# Tuning a minibinder against a bacterial acetyltransferase

The starting design was a 71-residue helical minibinder, and the predictions could not settle on how it sat against its target, a bacterial N-acetyltransferase of the RimJ/RimL family. Every structure and every effect on binding described here was computed, not measured.

The target sequence: MTHKIVTERLRLRNWRESDLPVWAAMNADPEVREHLGRLLTPDEAAASMTAFQDDLDRNGFGFWAVEVHSTGEFIGFTGLDRVDEGMPFHGVEIGWRLARSAWGHGYATEAARAVLAYGFDTVELPEILAVTARTNLRSQAVMHRIGMTTDATDDFDDPEPDSPELRRQVLYRRRRDQRD

The starting binder: MYMSRARLRRMRIEYFARQIVALRRAGRRPDLAGYPPEALEVARRFLALPEEERARGAESMIRLVEEVLAA

Predicted starting complex, target first:
Amino acid sequence: MTHKIVTERLRLRNWRESDLPVWAAMNADPEVREHLGRLLTPDEAAASMTAFQDDLDRNGFGFWAVEVHSTGEFIGFTGLDRVDEGMPFHGVEIGWRLARSAWGHGYATEAARAVLAYGFDTVELPEILAVTARTNLRSQAVMHRIGMTTDATDDFDDPEPDSPELRRQVLYRRRRDQRD
Amino acid sequence: MYMSRARLRRMRIEYFARQIVALRRAGRRPDLAGYPPEALEVARRFLALPEEERARGAESMIRLVEEVLAA
């Protein structure tokens, strides 16, 4: 079993200190954060990077840094995360966040497909979830492309949204043995 | 991706607690007024742990953050 995931154009890898300037800039970008919540401070960005790497070290999966093979450019993250206690659902979710400059190349779909395969085949998860604001049509399009489905009975409200439009959240699912 | 405010708060407290621990291990005194009180408490408890528990690093830190924030 390898400690990284490789795709046609991408390497999903351990975080590096040199990723932080780009990662912090992404989290201060209102277009990147539009459907996620308030902007993050540099300290919050650094804290998240440390926590994501700790999860990878501890669990063997987590949110990997995403690097483009041909350029060596860090463009964000994708990966798997255990759902926090207190959520109206539980399990493991898939997530991604890419720099605005990396949008429009199919990178999120490419990385997410490889992460799903890893989650089902290596981690042996029976199901993978994805959660996003109802307004986040870009992320929902990726969820559709990677074969995830949603049921309105799973929708829920964030009890303390950063803005009113972020209140309604949608939940997508994919099961390991799905044929649909 | 959904990230709860509680989770972000835990990440931030852990991050600062690690800075405090690193400074004290280097023999330096951090400016305690510049850190969240919860991070100061986590760092204090972490440094008081037995060696084998400190050697667990992130595991022990995460547990202490949860305990301090639950209080």
């Amino acid at each position: 079993m390898t400690h990284k995931i490789v795709t046609e154009r991408l390497r999903l890898r351990n975080w590096r200190e040199s990723d932080l300037p780009v990662w912090a800039a992404m989290n201060a970008d209102p277009e990147v954060r539009e459907h996620l919540g308030r902007l993050l401070t540099p300290d919050e960005a650094a804290a998240s990077m440390t926590a994501f790497q700790d999860d990878l070290d501890r669990n063997g999966f987590g949110f990997w840094a995403v690097e483009v093979h041909s350029t060596g450019e860090f463009i964000g993250f994708t990966g798997l995360d255990r759902v926090d206690e207190g959520m109206p659902f539980h399990g493991v979710e898939i997530g991604w966040r890419l720099a605005r400059s990396a949008w429009g190349h199919g990178y999120a779909t490419e990385a997410a497909r490889a992460v799903l395969a890893y989650g089902f085949d290596t981690v042996e998860l029976p199901e993978i979830l994805a959660v996003t604001a109802r307004t986040n049509l870009r992320s929902q399009a990726v969820m559709h492309r990677i074969g995830m489905t949603t049921d309105a009975t799973d929708d829920f409200d964030d009890p303390e949204p950063d803005s009113p439009e972020l209140r309604r959240q949608v939940l997508y699912r994919r099961r390991r043995d799905q044929r649909d | 991706m959904y990230m709860s405010r509680a989770r972000l708060r835990r990440m931030r407290i852990e991050y600062f607690a690690r800075q405090i621990v690193a400074l004290r291990r280097a023999g330096r005194r951090p400016d305690l007024a510049g850190y969240p009180p919860e991070a100061l408490e986590v760092a204090r408890r972490f440094l008081a742990l037995p060696e084998e528990e400190r050697a667990r690093g992130a595991e022990s830190m995460i547990r202490l953050v949860e305990e301090v924030l639950a209080a």

Each variant was made from the best design up to that point, called the parent, and compared with it. Mutations always refer to binder residues.

## 1. M3->F

M3->F was predicted to leave binding to the target about unchanged. The new phenylalanine, in the binder's N-terminal loop, lay against the target's F52 and F63. Aromatic rings are natural partners, but this pairing brought no clear advantage over a parent that had no settled position. The starting design remained the parent.

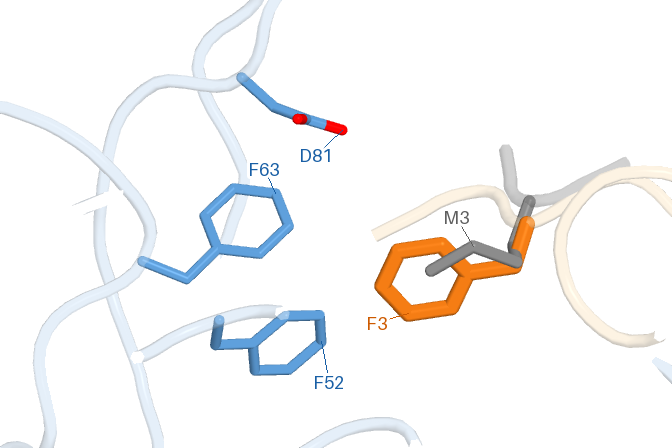
M3->F beside target residues F52, F63 and D81, with the old side chain in gray, the new one in orange and the target's residues in blue. Throughout, dashed lines are the polar contacts of just the one model drawn; the description keeps to bonds found in a majority of the models.

## 2. R12->L

For the R12->L variant, modelled binding improved. Where the parent could not be placed reliably, this design docked with L12, on its first helix, against the target's D43 and E44.

Trading arginine for leucine beside acidic residues looks odd, but aspartate and glutamate also have carbon atoms to pack against. A compact nonpolar side chain may have fitted that surface better than a long, flexible, charged one. This variant became the parent.

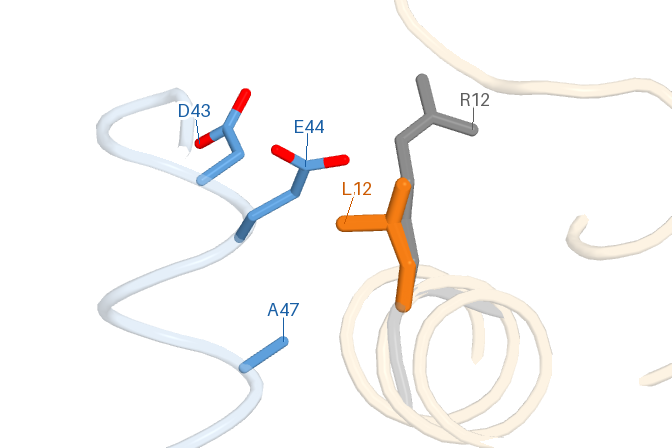
R12->L with the target's D43, E44 and A47.

## 3. M11->H + R18->N

The M11->H + R18->N variant, set against the parent, was a weaker binder in the predictions. Both positions lay on the first helix, where M11 had rested on the target's S48, A51 and F52, and R18 had formed a salt bridge with its D54. The variant had no dependable docking position.

A more polar side chain at 11 or the missing charge at 18 could have been responsible, and their effects could not be separated. Neither mutation was kept.

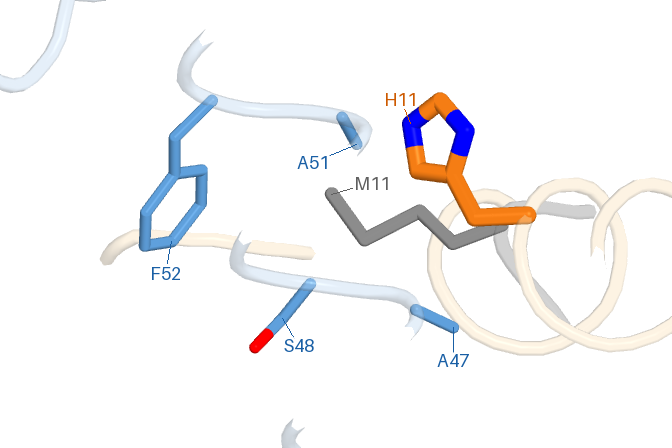
M11->H with the target's A47, S48, A51 and F52.

## 4. S4->W

As a result of S4->W, predicted affinity decreased. In the parent, this loop serine only grazed the target's D84. Tryptophan instead settled against target residues L40, S48, F52 and F63, and the loop rearranged. Binder M1 gained contact with target G95, binder M3 left target F52 for V83 and D84, and binder Y2 lost its hydrogen bond to target D158.

The large ring found hydrophobic partners, but apparently at too high a cost to its neighbours. Serine stayed.

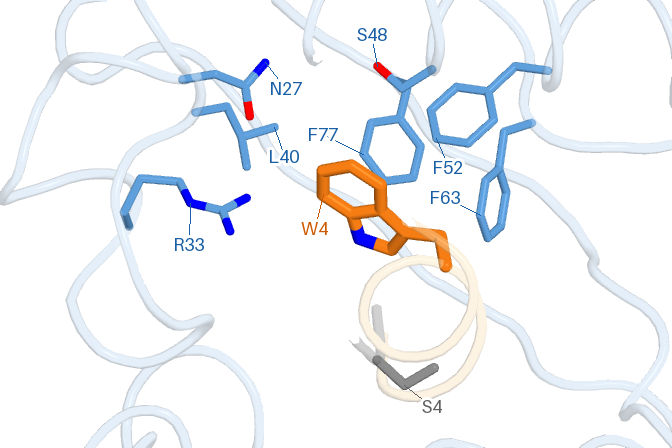
S4->W, with the old binder laid onto the new pose, among target residues including L40, S48, F52 and F63.

## 5. M3->F

Tried on the parent carrying L12, M3->F left computed binding essentially as it was. Methionine already touched the target's F52, and phenylalanine kept that contact while also reaching F63. The broader contact gave no clear benefit, suggesting that methionine covered this patch adequately. The mutation was not carried forward.

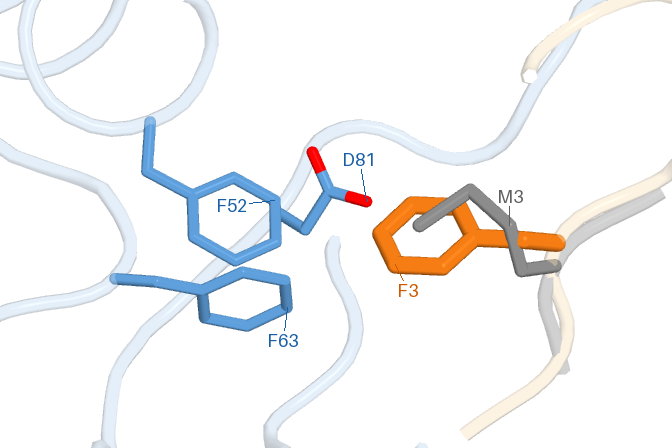
M3->F near the target's F52, F63 and D81.

## 6. I62->W

For the I62->W variant, binding was predicted to persist largely unchanged. I62, on the binder's fourth helix, had only brushed the target's R58, and tryptophan made no consistent contact with the target. The position seemed too peripheral for extra bulk to matter, and the parent was retained.

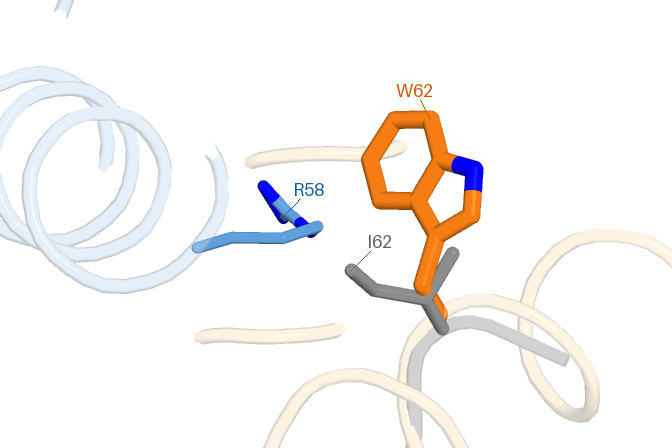
I62->W and the target's R58.

## 7. S4->E

Compared with the parent, the S4->E variant was predicted to be a far weaker binder. Serine had sat just within reach of the target's D84, and with glutamate there the binder lost its defined placement. Repulsion from D84 and the generally acidic surface was a plausible cause. With tryptophan also unfavourable, the position appeared to suit something small and uncharged. S4 was kept.

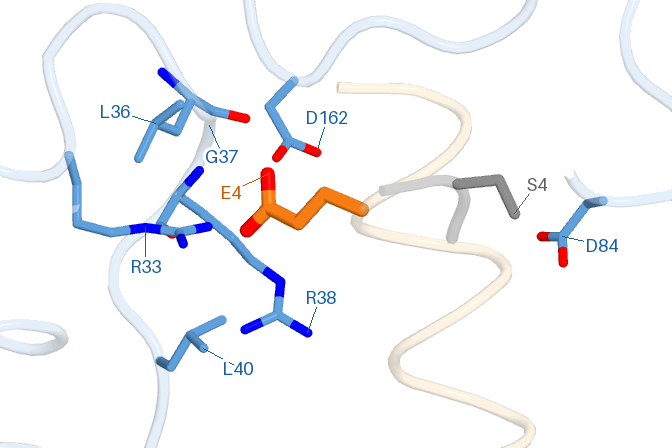
S4->E, laid onto the earlier design's pose, with target residues including L36, R38, D84 and D162.

## 8. Y2->L + R7->Y

With Y2->L + R7->Y, computed affinity fell sharply. In the parent's loop, Y2 had packed against the target's M87, V131, D158 and Q169 and hydrogen-bonded to D158. On the first helix, R7 had formed salt bridges with the target's D55 and D81 while leaning on D84.

The variant could not be docked with confidence. Leucine lacks tyrosine's hydroxyl and tyrosine lacks arginine's charge, so either loss, or both, may have mattered. The pair was discarded.

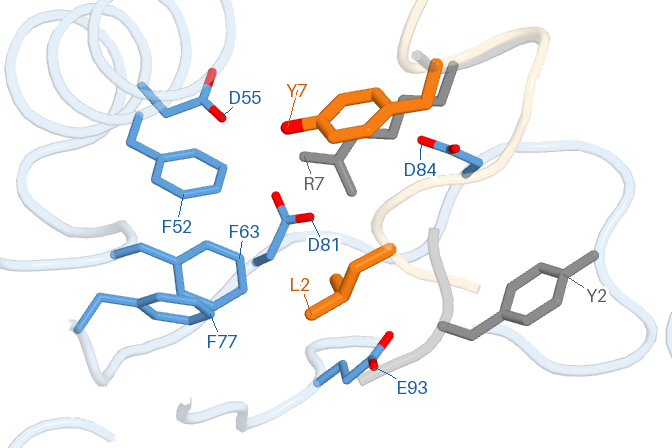
Y2->L + R7->Y with target residues including D55, D81, D84 and E93.

## 9. R7->K

R7->K made little difference to predicted binding. Lysine preserved the salt bridge to the target's D81 but gave up arginine's contacts with D55 and D84. Elsewhere, binder L8 gained contact with target E44.

A positive charge able to reach D81 may therefore have been the main requirement at this position. With no clear gain, the parent kept R7.

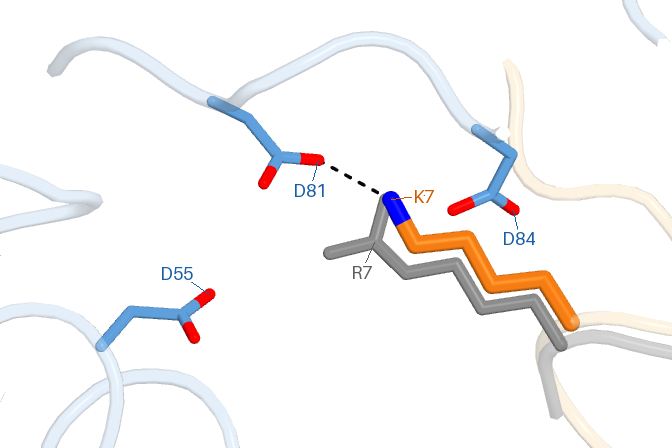
R7->K with the target's D55, D81 and D84.

## 10. L12->E

For the L12->E variant, modelled binding deteriorated. Leucine had lain against the target's D43 and E44, whereas the glutamate variant found no reliable position, probably because it brought negative charge to an acidic patch. Both arginine and glutamate had now fared worse than leucine, pointing to a preference for nonpolar packing over either charge. L12 stayed.

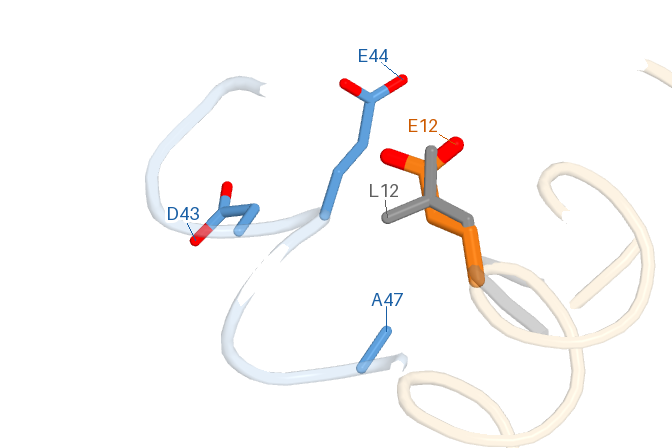
L12->E beside the target's D43, E44 and A47.

## 11. M11->E

The M11->E variant was a much weaker predicted binder than the parent. Methionine had covered the target's S48, A51 and F52, and with glutamate the docking became uncertain. Burying a carboxylate against that uncharged patch would strip away its water without supplying an opposite charge, a likely reason for the large drop. The parent was unchanged.

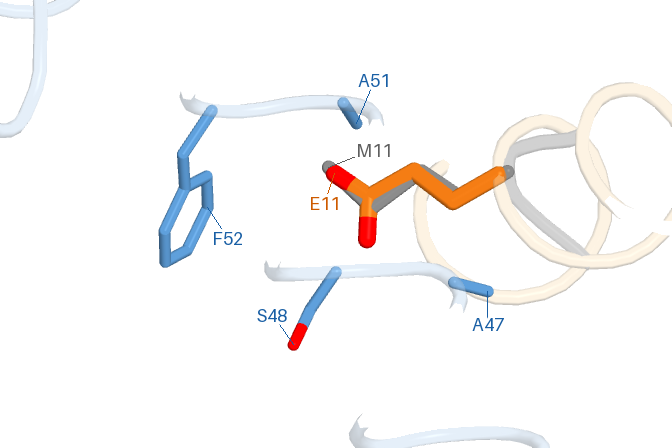
M11->E beside the target's A47, S48, A51 and F52.

## 12. Y2->R

As a result of Y2->R, predicted affinity increased. Arginine gave up tyrosine's packing with the target's M87, V131 and Q169, but stayed against D158, now with a salt bridge, and hydrogen-bonded to the backbone of target E160.

Nearby contacts shifted too. Binder M1 lost its packing with target F77 and its backbone hydrogen bond with V131, instead lying against E93 and hydrogen-bonding through its backbone to target R97. The salt bridge to target D84 passed from binder R10 to binder R7.

Matching the charge of the target's acidic loop probably helped, although the rearrangement may also have contributed. This variant became the parent.

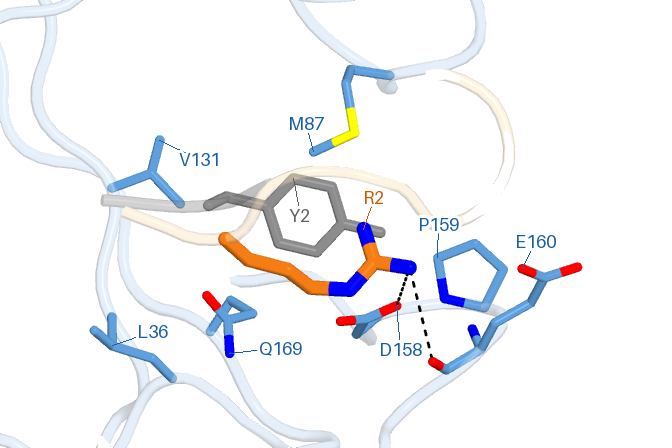
Y2->R with target residues including M87, V131, D158 and E160.

## 13. M11->V + R18->K

M11->V + R18->K strengthened computed binding to the target. In this parent, M11 touched the target's S48 and A51, while valine sat against A47 and A51. Lysine kept the salt bridge that R18 had made with target D54, without arginine's close approach to the positively charged target residue R58.

A small hydrophobic side chain plausibly suited the alanine surface, and lysine may have eased repulsion. Neither mutation was tested alone, so the credit belonged to the pair, and both were carried forward.

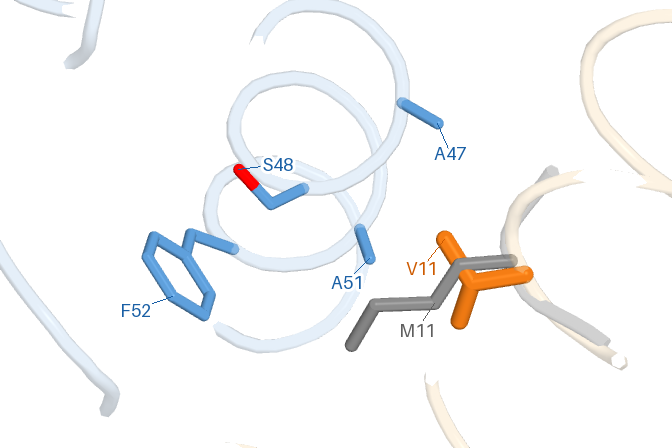
M11->V with the target's A47, S48, A51 and F52.

## 14. R5->P

For the R5->P variant, binding was predicted to improve. R5, at the start of the first helix, had packed against the target's E160, hydrogen-bonded to the backbone of P161 and formed a salt bridge with D162. Proline kept only the packing with E160, so the contacts did not explain the gain.

Proline is often comfortable in the first turn of a helix, and it may have steadied the junction with the N-terminal loop. This variant became the parent.

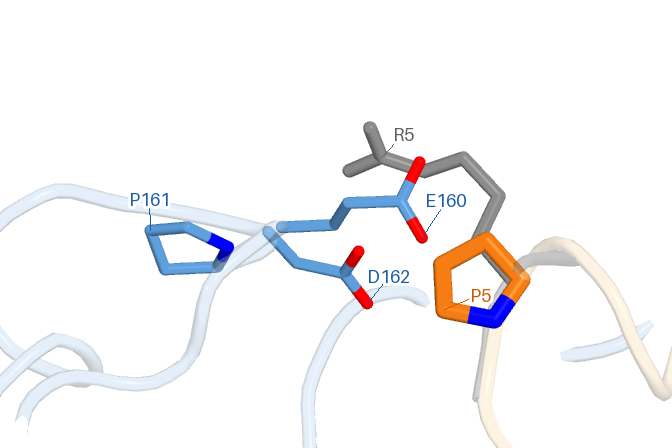
R5->P with the target's E160, P161 and D162.

## 15. M3->F

When M3->F was made in this parent, predicted affinity decreased. Phenylalanine touched the same target residues as methionine, S48 and F52, and binder R7 gained a salt bridge with target D84. Those contacts offered no obvious reason for the loss.

The same mutation had been neutral in earlier parents, where the ring also reached target F63. Perhaps the intervening mutations left the loop less able to accommodate a rigid ring. M3 was retained.

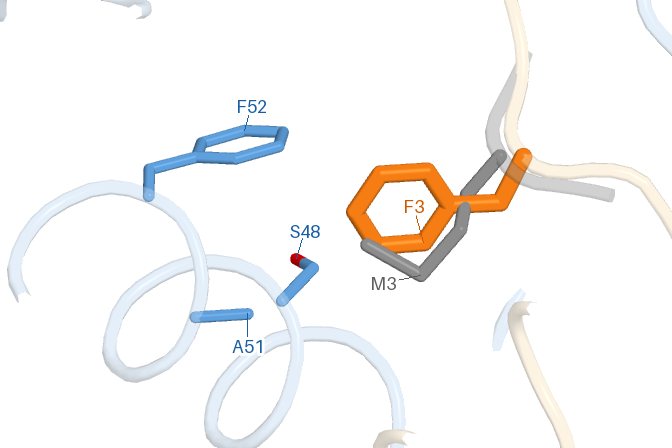
M3->F with the target's S48, A51 and F52.

## The final design

The best design was variant 14, carrying Y2->R + R5->P + M11->V + R12->L + R18->K. Its predicted binding was far better than that of the starting design, and its interface was modelled with confidence.

The final sequence: MRMSPARLRRVLIEYFAKQIVALRRAGRRPDLAGYPPEALEVARRFLALPEEERARGAESMIRLVEEVLAA

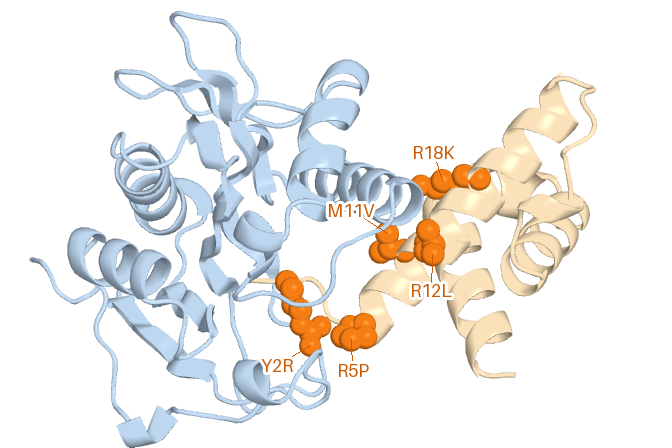
The whole final complex, with the target in pale blue, the binder in pale orange and the side chains that differ from the start as orange spheres.

## What this target wants from a binder

The predictions favoured a binder that met this largely acidic site with its N-terminal loop and first helix, placing positive charges at specific points. Arginine at position 2 paired with the target's D158 and hydrogen-bonded to the backbone of its L36 and E160. Either arginine or lysine at 7 reached target D81, and lysine at 18 paired with target D54.

Between those charges, the predictions favoured modest nonpolar side chains: methionine at 3 against the target's S48 and F52, valine at 11 (tested only alongside K18) against its A47 and A51, and leucine at 12 against its D43 and E44. At the loop-to-helix junction, they favoured serine at 4, which ended up hydrogen-bonded to target D84, followed by proline at 5. Binder M1, L8, Y15 and F16 added packing, and binder E14 sat near the like-charged target D54, but none of these was varied.

The substitutions to avoid, by these predictions, were glutamate at 4, 11 or 12, tryptophan at 4 and, in the final background, phenylalanine at 3. Paired mutations that removed the positive charge at 7 or 18 also fared badly. Yet an acidic target did not call for arginine everywhere: at 5 and 12, the predictions preferred a compact, uncharged residue.